Our target is an integron gene cassette protein from Alteromonadaceae.

Here is its sequence: MTERKLINELTNVCEAFKTQGNGFIWLTHQGHWRSPDVVAVFTTERQRNNALSDGWDEAFITQVTIALESIKSTPNSIRFDSEEACDKQSQGDWEKHLSKPLYH

And here is the starting binder, a nanobody: EVQLVESGGGVVQPGRSLRLSCAASGFTLNDRALHWVRQAPGKGLEWIGNIGKTGKTYYNPSLKSLVTISRDDSTNTLYLQMNSLRAEDTAIYYCARRRRYGSPSPLGYWGKGTLVTVSS

A model of the two together, with the target as the first chain:
């Protein structure tokens, strides 16, 4: 099952990046396994903004892209979000929150 | 035009250290993140780490204790310091940059690579 391979690859990336202590806490994906939309989630908006300004986003994007290449997949999008933004904009409902457009 | 040229590869004995260089032109290092990636014979690509616009570095956790990425903005050069080299570190080492900022684009600018062979 290629969806299972996607989940395994993204889990490995998630575990590797959680260790960096910058507020990244989990990720999820949507869409087809060959072209998933990946969302990386931080605790706060400040932590998300700091990561985007200092190159963490580039590291994450690169590792996801390489990991997915191993299963003949290519991310359709990689977005960055936070629990704080979800709480504020979507009342903590991630299903609702992920149905909205996001800025990177 | 954007160019990346790696150098410093060669044959080295296990346990030794080696520093690789990547000369960049067509952009300044403080404008873009730059990455080191390697490919061992018969293996896929392995991301080593990056250095961001502000000089902050991020590493593949499996390599974190063995490598250091730095840059010299005055010469527009990226470095990879590798310590305690082992046979499994034998690979072609590339520096690379994404083509577009802020989107899930592949690394679109690559150097030719420099071969490191760790052999007794």
């Amino acid at each position: 099952m290629t969806e299972r391979k996607l989940i395994n690859e993204l889990t490995n990336v998630c575990e590797a990046f959680k260790t960096q202590g910058n507020g990244f806490i989990w990720l999820t994906h949507q869409g087809h396994w060959r072209s998933p939309d990946v969302v990386a989630v931080f605790t706060t908006e400040r932590q998300r903004n700091n990561a985007l300004s200092d190159g963490w986003d580039e590291a994450f994007i690169t590792q996801v892209t390489i990991a997915l290449e191993s299963i003949k997949s290519t991310p359709n999008s990689i977005r960055f979000d936070s629990e704080e933004a979800c709480d504020k904009q979507s009342q903590g409902d991630w299903e609702k929150h992920l149905s909205k457009p996001l800025y990177h | 035009e954007v160019q990346l040229v790696e150098s410093g590869g060669g044959v080295v004995q296990p346990g030794r250290s080696l520093r690789l260089s990547c000369a960049a032109s067509g952009f300044t290092l403080n404008d873009r993140a730059l990455h080191w990636v390697r490919q061992a014979p018969g293996k896929g690509l392995e991301w080593i780490g990056n250095i961001g616009k502000t000089g902050k570095t991020y590493y593949n956790p499996s390599l974190k204790s063995l490598v250091t990425i730095s840059r010299d903005d005055s010469t527009n050069t990226l470095y990879l310091q590798m310590n305690s080299l082992r046979a499994e570190d034998t690979a072609i080492y590339y520096c690379a940059r994404r083509r577009r900022y802020g989107s899930p684009s592949p690394l679109g600018y690559w150097g030719k690579g420099t071969l490191v062979t760790v052999s007794s």

Every structure and every effect on binding that follows comes from computation, not from experiment.

The first mutant is Asn30→Ser, numbering sequentially along each chain. Binder Asn30 sits in CDR1 and has no lasting contact with the target. With this mutation, the binder is predicted to bind about as strongly as before. Serine finds no partner either, which probably explains the indifference, and we keep the starting design as our baseline.

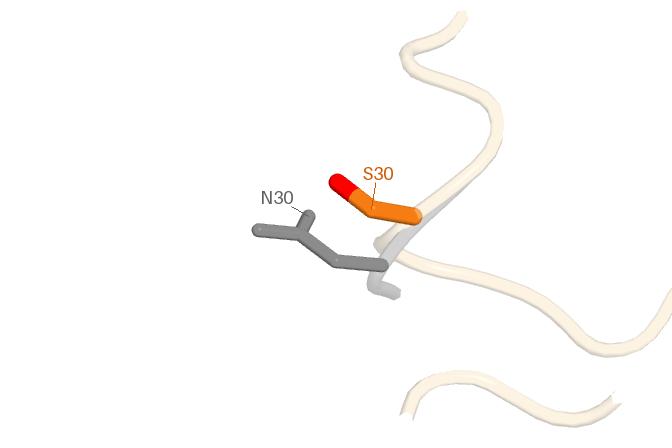
Asn30→Ser, with the old side chain in gray and the new in orange; target residues, otherwise blue, are too distant to appear. Throughout, dashed lines are the polar contacts of just the one model drawn; the discussion ignores those that don't recur across predictions.

Next comes Trp47→Lys, in the framework, where the tryptophan lies against the target's Phe17, Ala59, Thr62 and Gln63. Following this mutation, the modelled complex shows severely impaired binding. No reliable binding arrangement emerges, so we have no new contacts to inspect. Presumably a slender, charged chain cannot cover this partly nonpolar patch as a broad indole ring does.

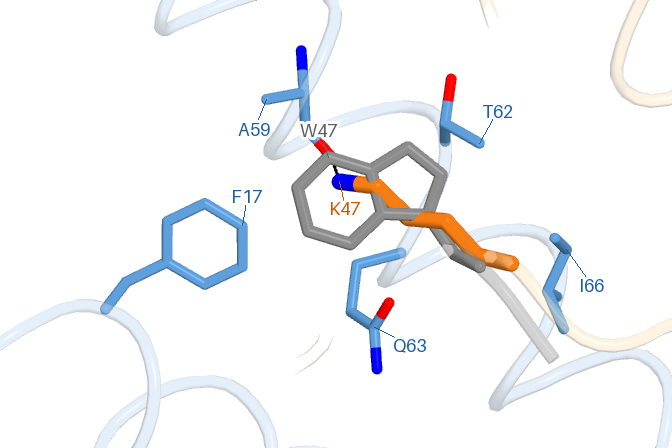
Trp47→Lys beside target Phe17, Ala59, Thr62, Gln63 and Ile66.

Now take Trp47→Gln, facing that same patch. Swapping in glutamine is expected to leave a far weaker binder than the baseline. Its placement on the target is again uncertain. Glutamine is neutral, so lysine's charge is unlikely to be the whole problem; both mutants lose the ring.

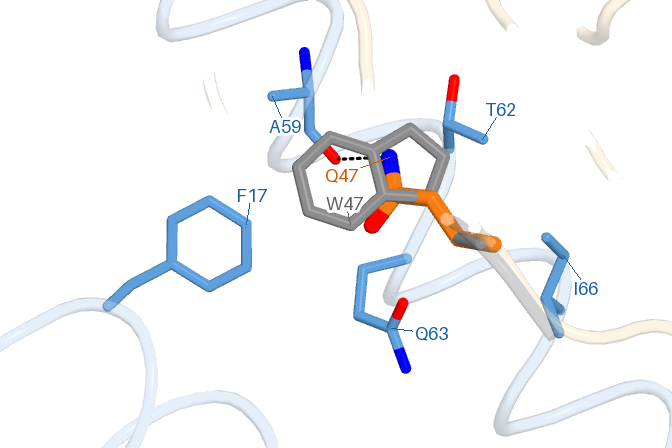
Trp47→Gln beside target Phe17, Ala59, Thr62, Gln63 and Ile66.

We move to CDR3 for Arg98→Phe. The arginine rests against target Glu58 and Ile61 and forms a salt bridge with the glutamate. Predicted binding after this mutation deteriorates sharply, and the complex has no dependable geometry. Phenylalanine offers bulk but cannot pair with a carboxylate, which is the likely cost.

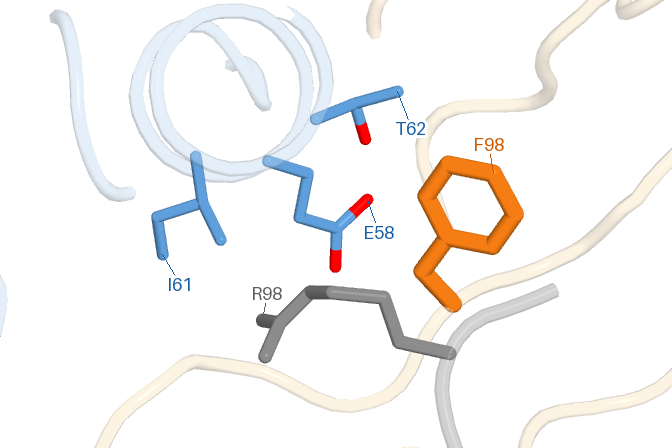
Arg98→Phe with target Glu58, Ile61 and Thr62.

The next mutant combines Thr54→Lys in CDR2 with Ser103→Asp and Ser105→Thr in CDR3. Binder Thr54 grazes target Ser53 and Asp54, Ser103 has no regular partner, and Ser105 grazes target Ile61. In silico, affinity improves over the baseline, and we carry all three mutations forward.

The new contacts are faint: Lys54 brushes target Ser53, Asp103 brushes target Ile61, and Thr105 touches nothing consistently. Lysine might suit this acidic neighbourhood, but the contacts do not explain the gain, and no single mutation can take the credit.

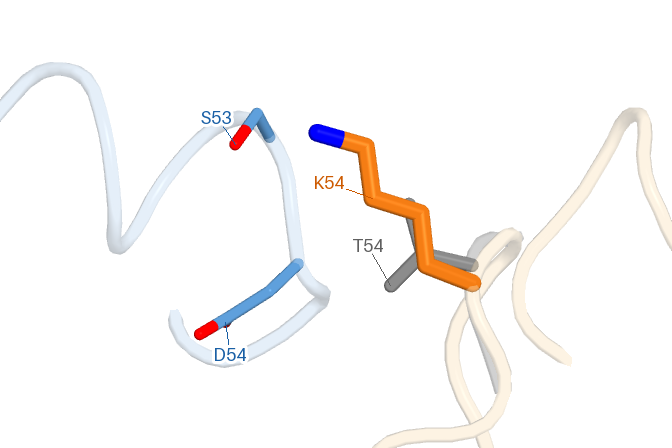
Thr54→Lys with target Ser53 and Asp54.

On this baseline we try Glu46→Met, Trp47→Met and Arg98→Tyr together. Framework Glu46 just reaches target Ile66, Trp47 now covers Ile66 along with its earlier patch, and Arg98 still meets target Glu58 and Ile61. With these mutations, the binder is predicted to bind far less strongly. It cannot be placed with confidence. Losing both the indole and the salt bridge is a plausible cause, though we cannot separate the effects.

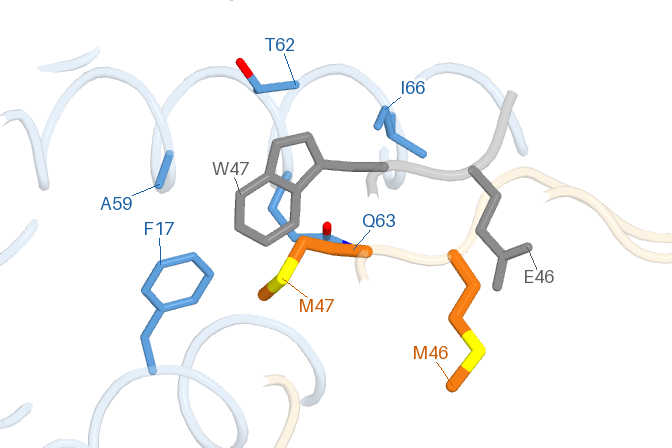
Trp47→Met and Glu46→Met near target Phe17, Ala59, Thr62, Gln63 and Ile66.

What about Trp47→Tyr, which offers another aromatic ring to target Phe17, Ala59, Thr62, Gln63 and Ile66? Following this mutation, the complex shows greatly impaired binding in the prediction, with no trustworthy arrangement. Aromatic character alone seems insufficient. Tyrosine's smaller ring and polar tip probably cannot reproduce the fit of tryptophan.

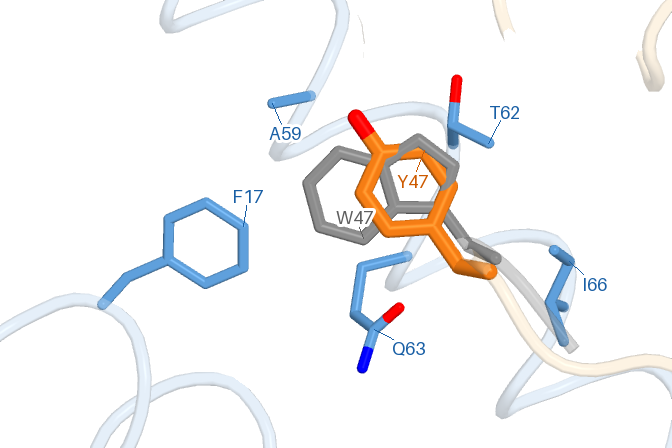
Trp47→Tyr facing target Phe17, Ala59, Thr62, Gln63 and Ile66.

Now consider Lys54→Asn, Arg98→Ile and Tyr101→Leu. In the baseline, Lys54 skims target Ser53, Arg98 pairs with target Glu58 and touches Ile61, and CDR3's Tyr101 hydrogen-bonds to target Asp57 and the backbone of Leu52. Swapping in all three is expected to leave a much weaker binder. We get no credible view of the new contacts, but neither isoleucine nor leucine has a side chain capable of those polar interactions, so either could contribute.

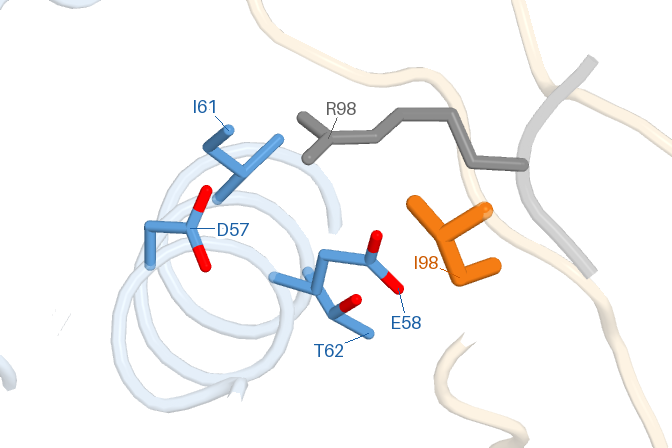
Arg98→Ile with target Asp57, Glu58, Ile61 and Thr62.

We return to the framework with Trp47→Asn, replacing the ring that spans target Phe17 and the helix from Ala59 to Ile66. Computed binding deteriorates drastically, and the binder's position is unresolved. Asparagine is small and polar, so it likely leaves much of that surface uncovered.

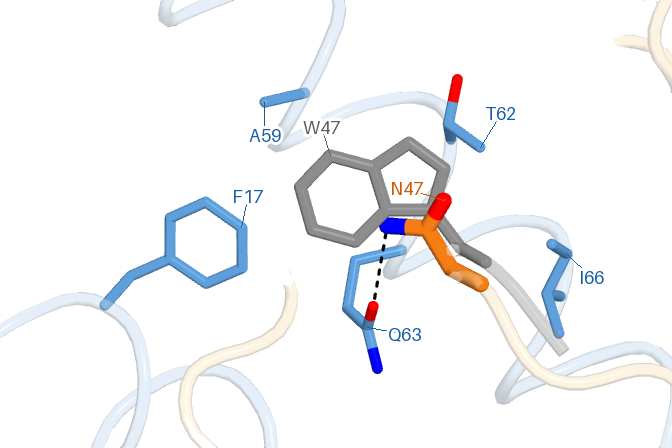
Trp47→Asn facing target Phe17, Ala59, Thr62, Gln63 and Ile66.

Next is Leu34→Met, at a CDR1 position with no persistent target contact. In silico, this mutant's affinity improves greatly, and it becomes the baseline.

Methionine does not engage the target either. Elsewhere, binder Pro106 gains contact with target Glu58, while binder Ala33, Trp47 and Asn50 lose their packing against target Glu58, Phe17 and Ala59, respectively. This position usually points into an antibody domain's core, so methionine may shift the loops from within. That is an inference, and the contacts do not account for so large a gain.

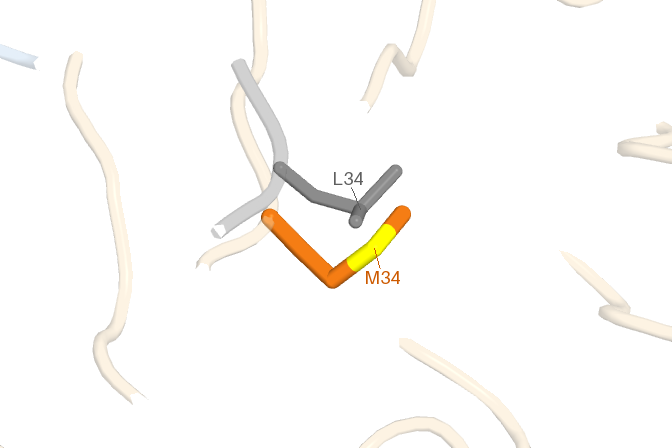
Leu34→Met, with no target residue near enough to draw.

We now revisit Asn30→Ser on the new baseline, where the asparagine still lacks a target partner. With this mutation, the binder is predicted to bind about equally well. Serine also stays clear of the target, and although binder Pro106 picks up target Thr62, that brings no evident benefit. Asn30 stays.

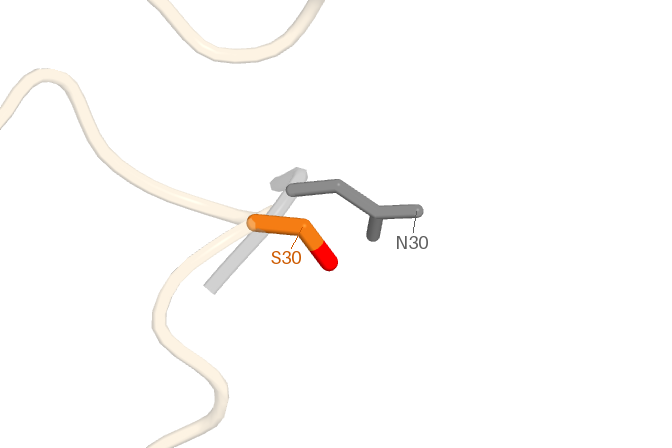
Asn30→Ser, with no target residue within drawing range.

Then we have Gly102→Asp, at a CDR3 glycine that makes no sustained contact. Following this mutation, the modelled complex shows impaired binding.

The aspartate finds no partner. Binder Trp47 regains target Phe17 and binder Pro106 trades target Glu58 for Thr65, but Arg98 loses its salt bridge to Glu58. Replacing glycine may restrict the loop's shape, or the added negative charge may compete for the arginine. We keep the glycine.

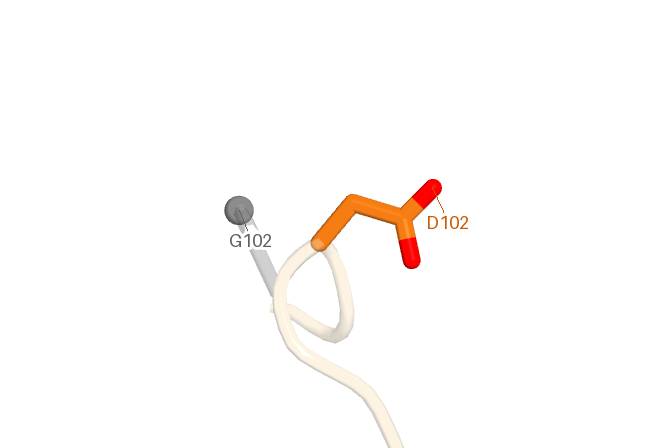
Gly102→Asp, with no target residue close enough to show.

Further along CDR3 comes Pro104→Tyr, where the proline only brushes target Ile61. Swapping in tyrosine is expected to leave a weaker binder.

Yet the tyrosine lies against target Ile61, Pro75, Asn76, Ser77 and Ile78, and hydrogen-bonds to the Ile78 backbone. Binder Ala33, His35 and Val37 gain contacts too. Meanwhile, binder Pro106 loses target Glu58 and Ile61. Perhaps that loss, or the loss of proline's rigidity, outweighs the additions. More contact need not mean better predicted binding, and Pro104 stays.

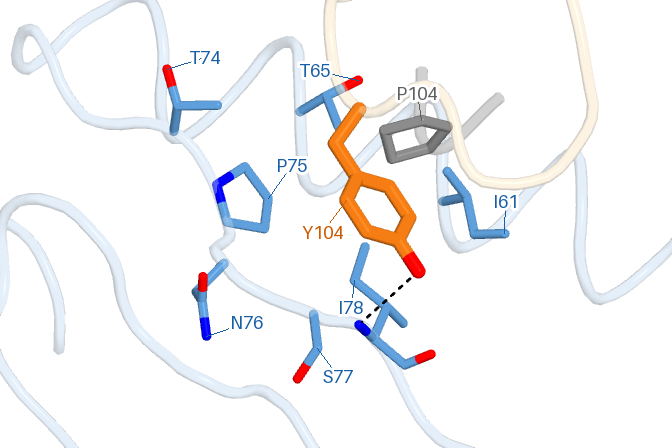
Pro104→Tyr, with the old binder overlaid on the new pose, near target Ile61, Thr65 and Thr74 through Ile78.

The next mutant carries Asn30→Ser, Lys53→Arg and Arg98→Lys. Binder Asn30 has no partner, CDR2's Lys53 grazes target Ser53, and Arg98 forms salt bridges with both target Asp57 and Glu58 in this baseline. Predicted binding after these mutations deteriorates severely.

Neither Ser30 nor Arg53 holds a contact. Lys98 still touches Glu58 but forms neither salt bridge, and binder Pro106 leaves target Glu58 and Ile61. Arginine's broad guanidinium group may supply a geometry that lysine cannot, although the accompanying mutations leave that unproven.

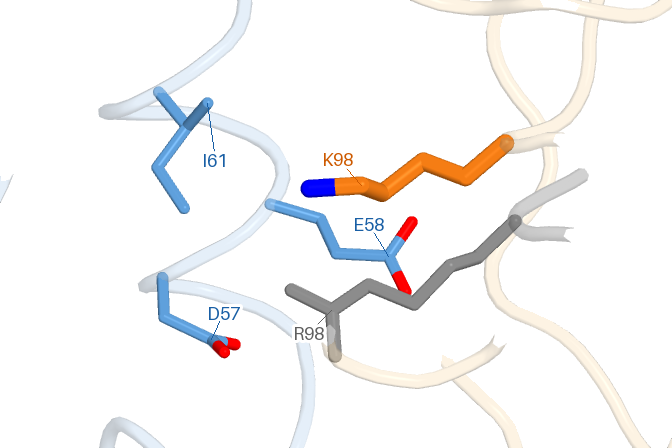
Arg98→Lys with target Asp57, Glu58 and Ile61.

Over in CDR2, we try Tyr58→Phe. The binder's tyrosine nestles against target Gln20, Asp54, Gly55 and Trp56, and hydrogen-bonds to Asp54. With this mutation, the binder is predicted to bind much less strongly.

The ring remains against target Asp54, Gly55 and Trp56 and gains Ala59, but the Gln20 contact and the hydrogen bond disappear. Binder Asn50 also loses its hydrogen bond to the Gly55 backbone, and Pro106 loses target Glu58 and Ile61. We have removed only a hydroxyl, which suggests that this group helps align the wider interface.

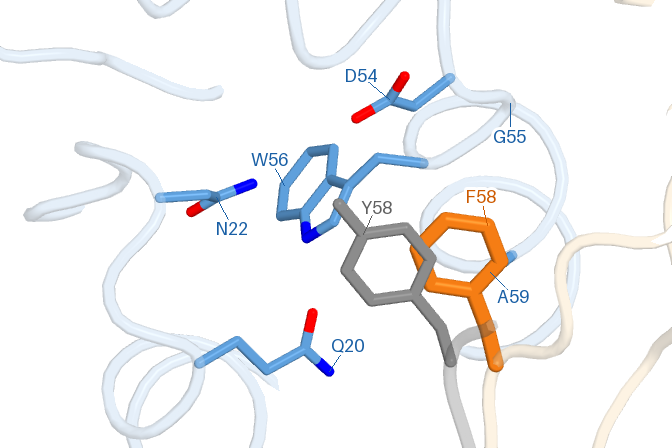
Tyr58→Phe among target Gln20, Asn22, Asp54, Gly55, Trp56 and Ala59.

Back in CDR3, we combine Arg98→Asp, Pro106→Thr and Leu107→Gln. The arginine pairs with target Asp57 and Glu58, the proline rests on Glu58 and Ile61, and the leucine meets Thr62. Following these mutations, the computed complex shows heavily impaired binding and no well-defined arrangement. Aspartate is probably repelled by the target's acids, while the other mutations make nonpolar contact points more polar. We cannot apportion the damage, and the baseline stands.

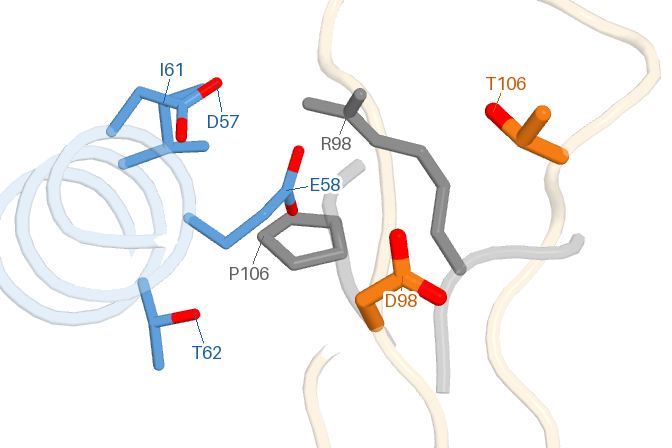
Arg98→Asp and Pro106→Thr with target Asp57, Glu58, Ile61 and Thr62.

Now take Ala33→Thr in CDR1, where the alanine only just reaches target Gly55 and Glu58. In silico, affinity improves over the baseline, and we keep the mutation. Threonine sits firmly against Glu58, so its somewhat larger, branched side chain probably fills space that alanine leaves open.

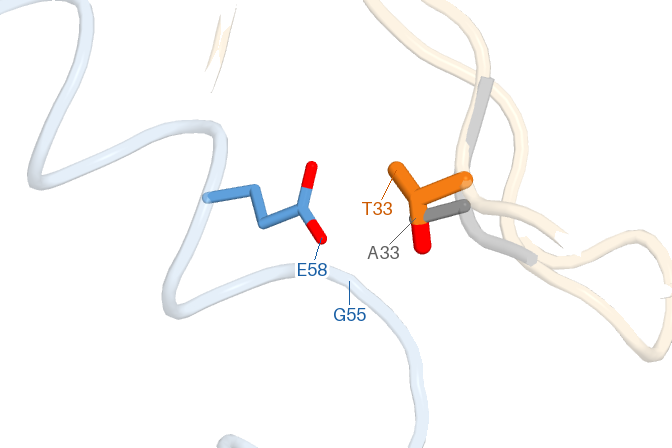
Ala33→Thr with target Gly55 and Glu58.

That gives us the best design overall, predicted to bind far better than the starting nanobody. It carries Ala33→Thr, Leu34→Met, Thr54→Lys, Ser103→Asp and Ser105→Thr.

Here is its sequence: EVQLVESGGGVVQPGRSLRLSCAASGFTLNDRTMHWVRQAPGKGLEWIGNIGKKGKTYYNPSLKSLVTISRDDSTNTLYLQMNSLRAEDTAIYYCARRRRYGDPTPLGYWGKGTLVTVSS

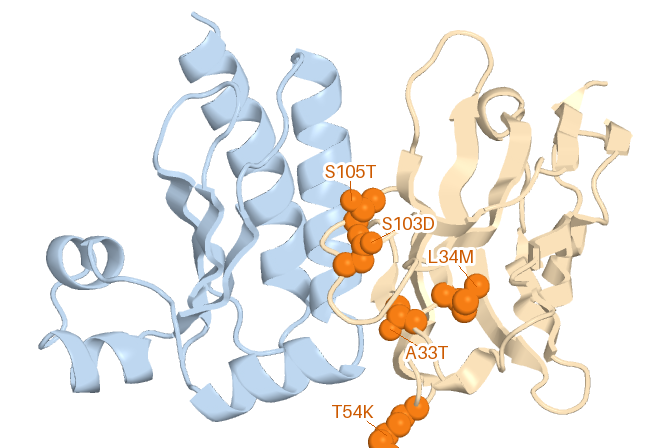
The whole final complex, with the target in pale blue, the binder in pale orange and the side chains that differ from the start as orange spheres.

So what does this target want from a binder? The predictions favor a grip on its largely helical stretch from Asp54 to Ile66, built around three binder side chains. Trp47 supplies a broad ring over target Ala59, Thr62 and Gln63. Tyr58 supplies a ring and a hydroxyl at target Asp54. Arg98 supplies a positive partner for target Glu58.

Around that glutamate, the favored design places the binder's compact Thr33, hydrogen-bonding His35 and nonpolar Pro106, while its Asn50 holds the backbone of target Gly55. The predictions also favor Met34 behind the interface and, as a group, Lys54, Asp103 and Thr105.

They argue against shrinking Trp47, even to tyrosine, removing the hydroxyl of Tyr58, or replacing Arg98, although only phenylalanine is tried there alone. In the rest of CDR3, they disfavor aspartate at position 102 and tyrosine at position 104, both of which accompany the loss of Pro106's contact with target Glu58.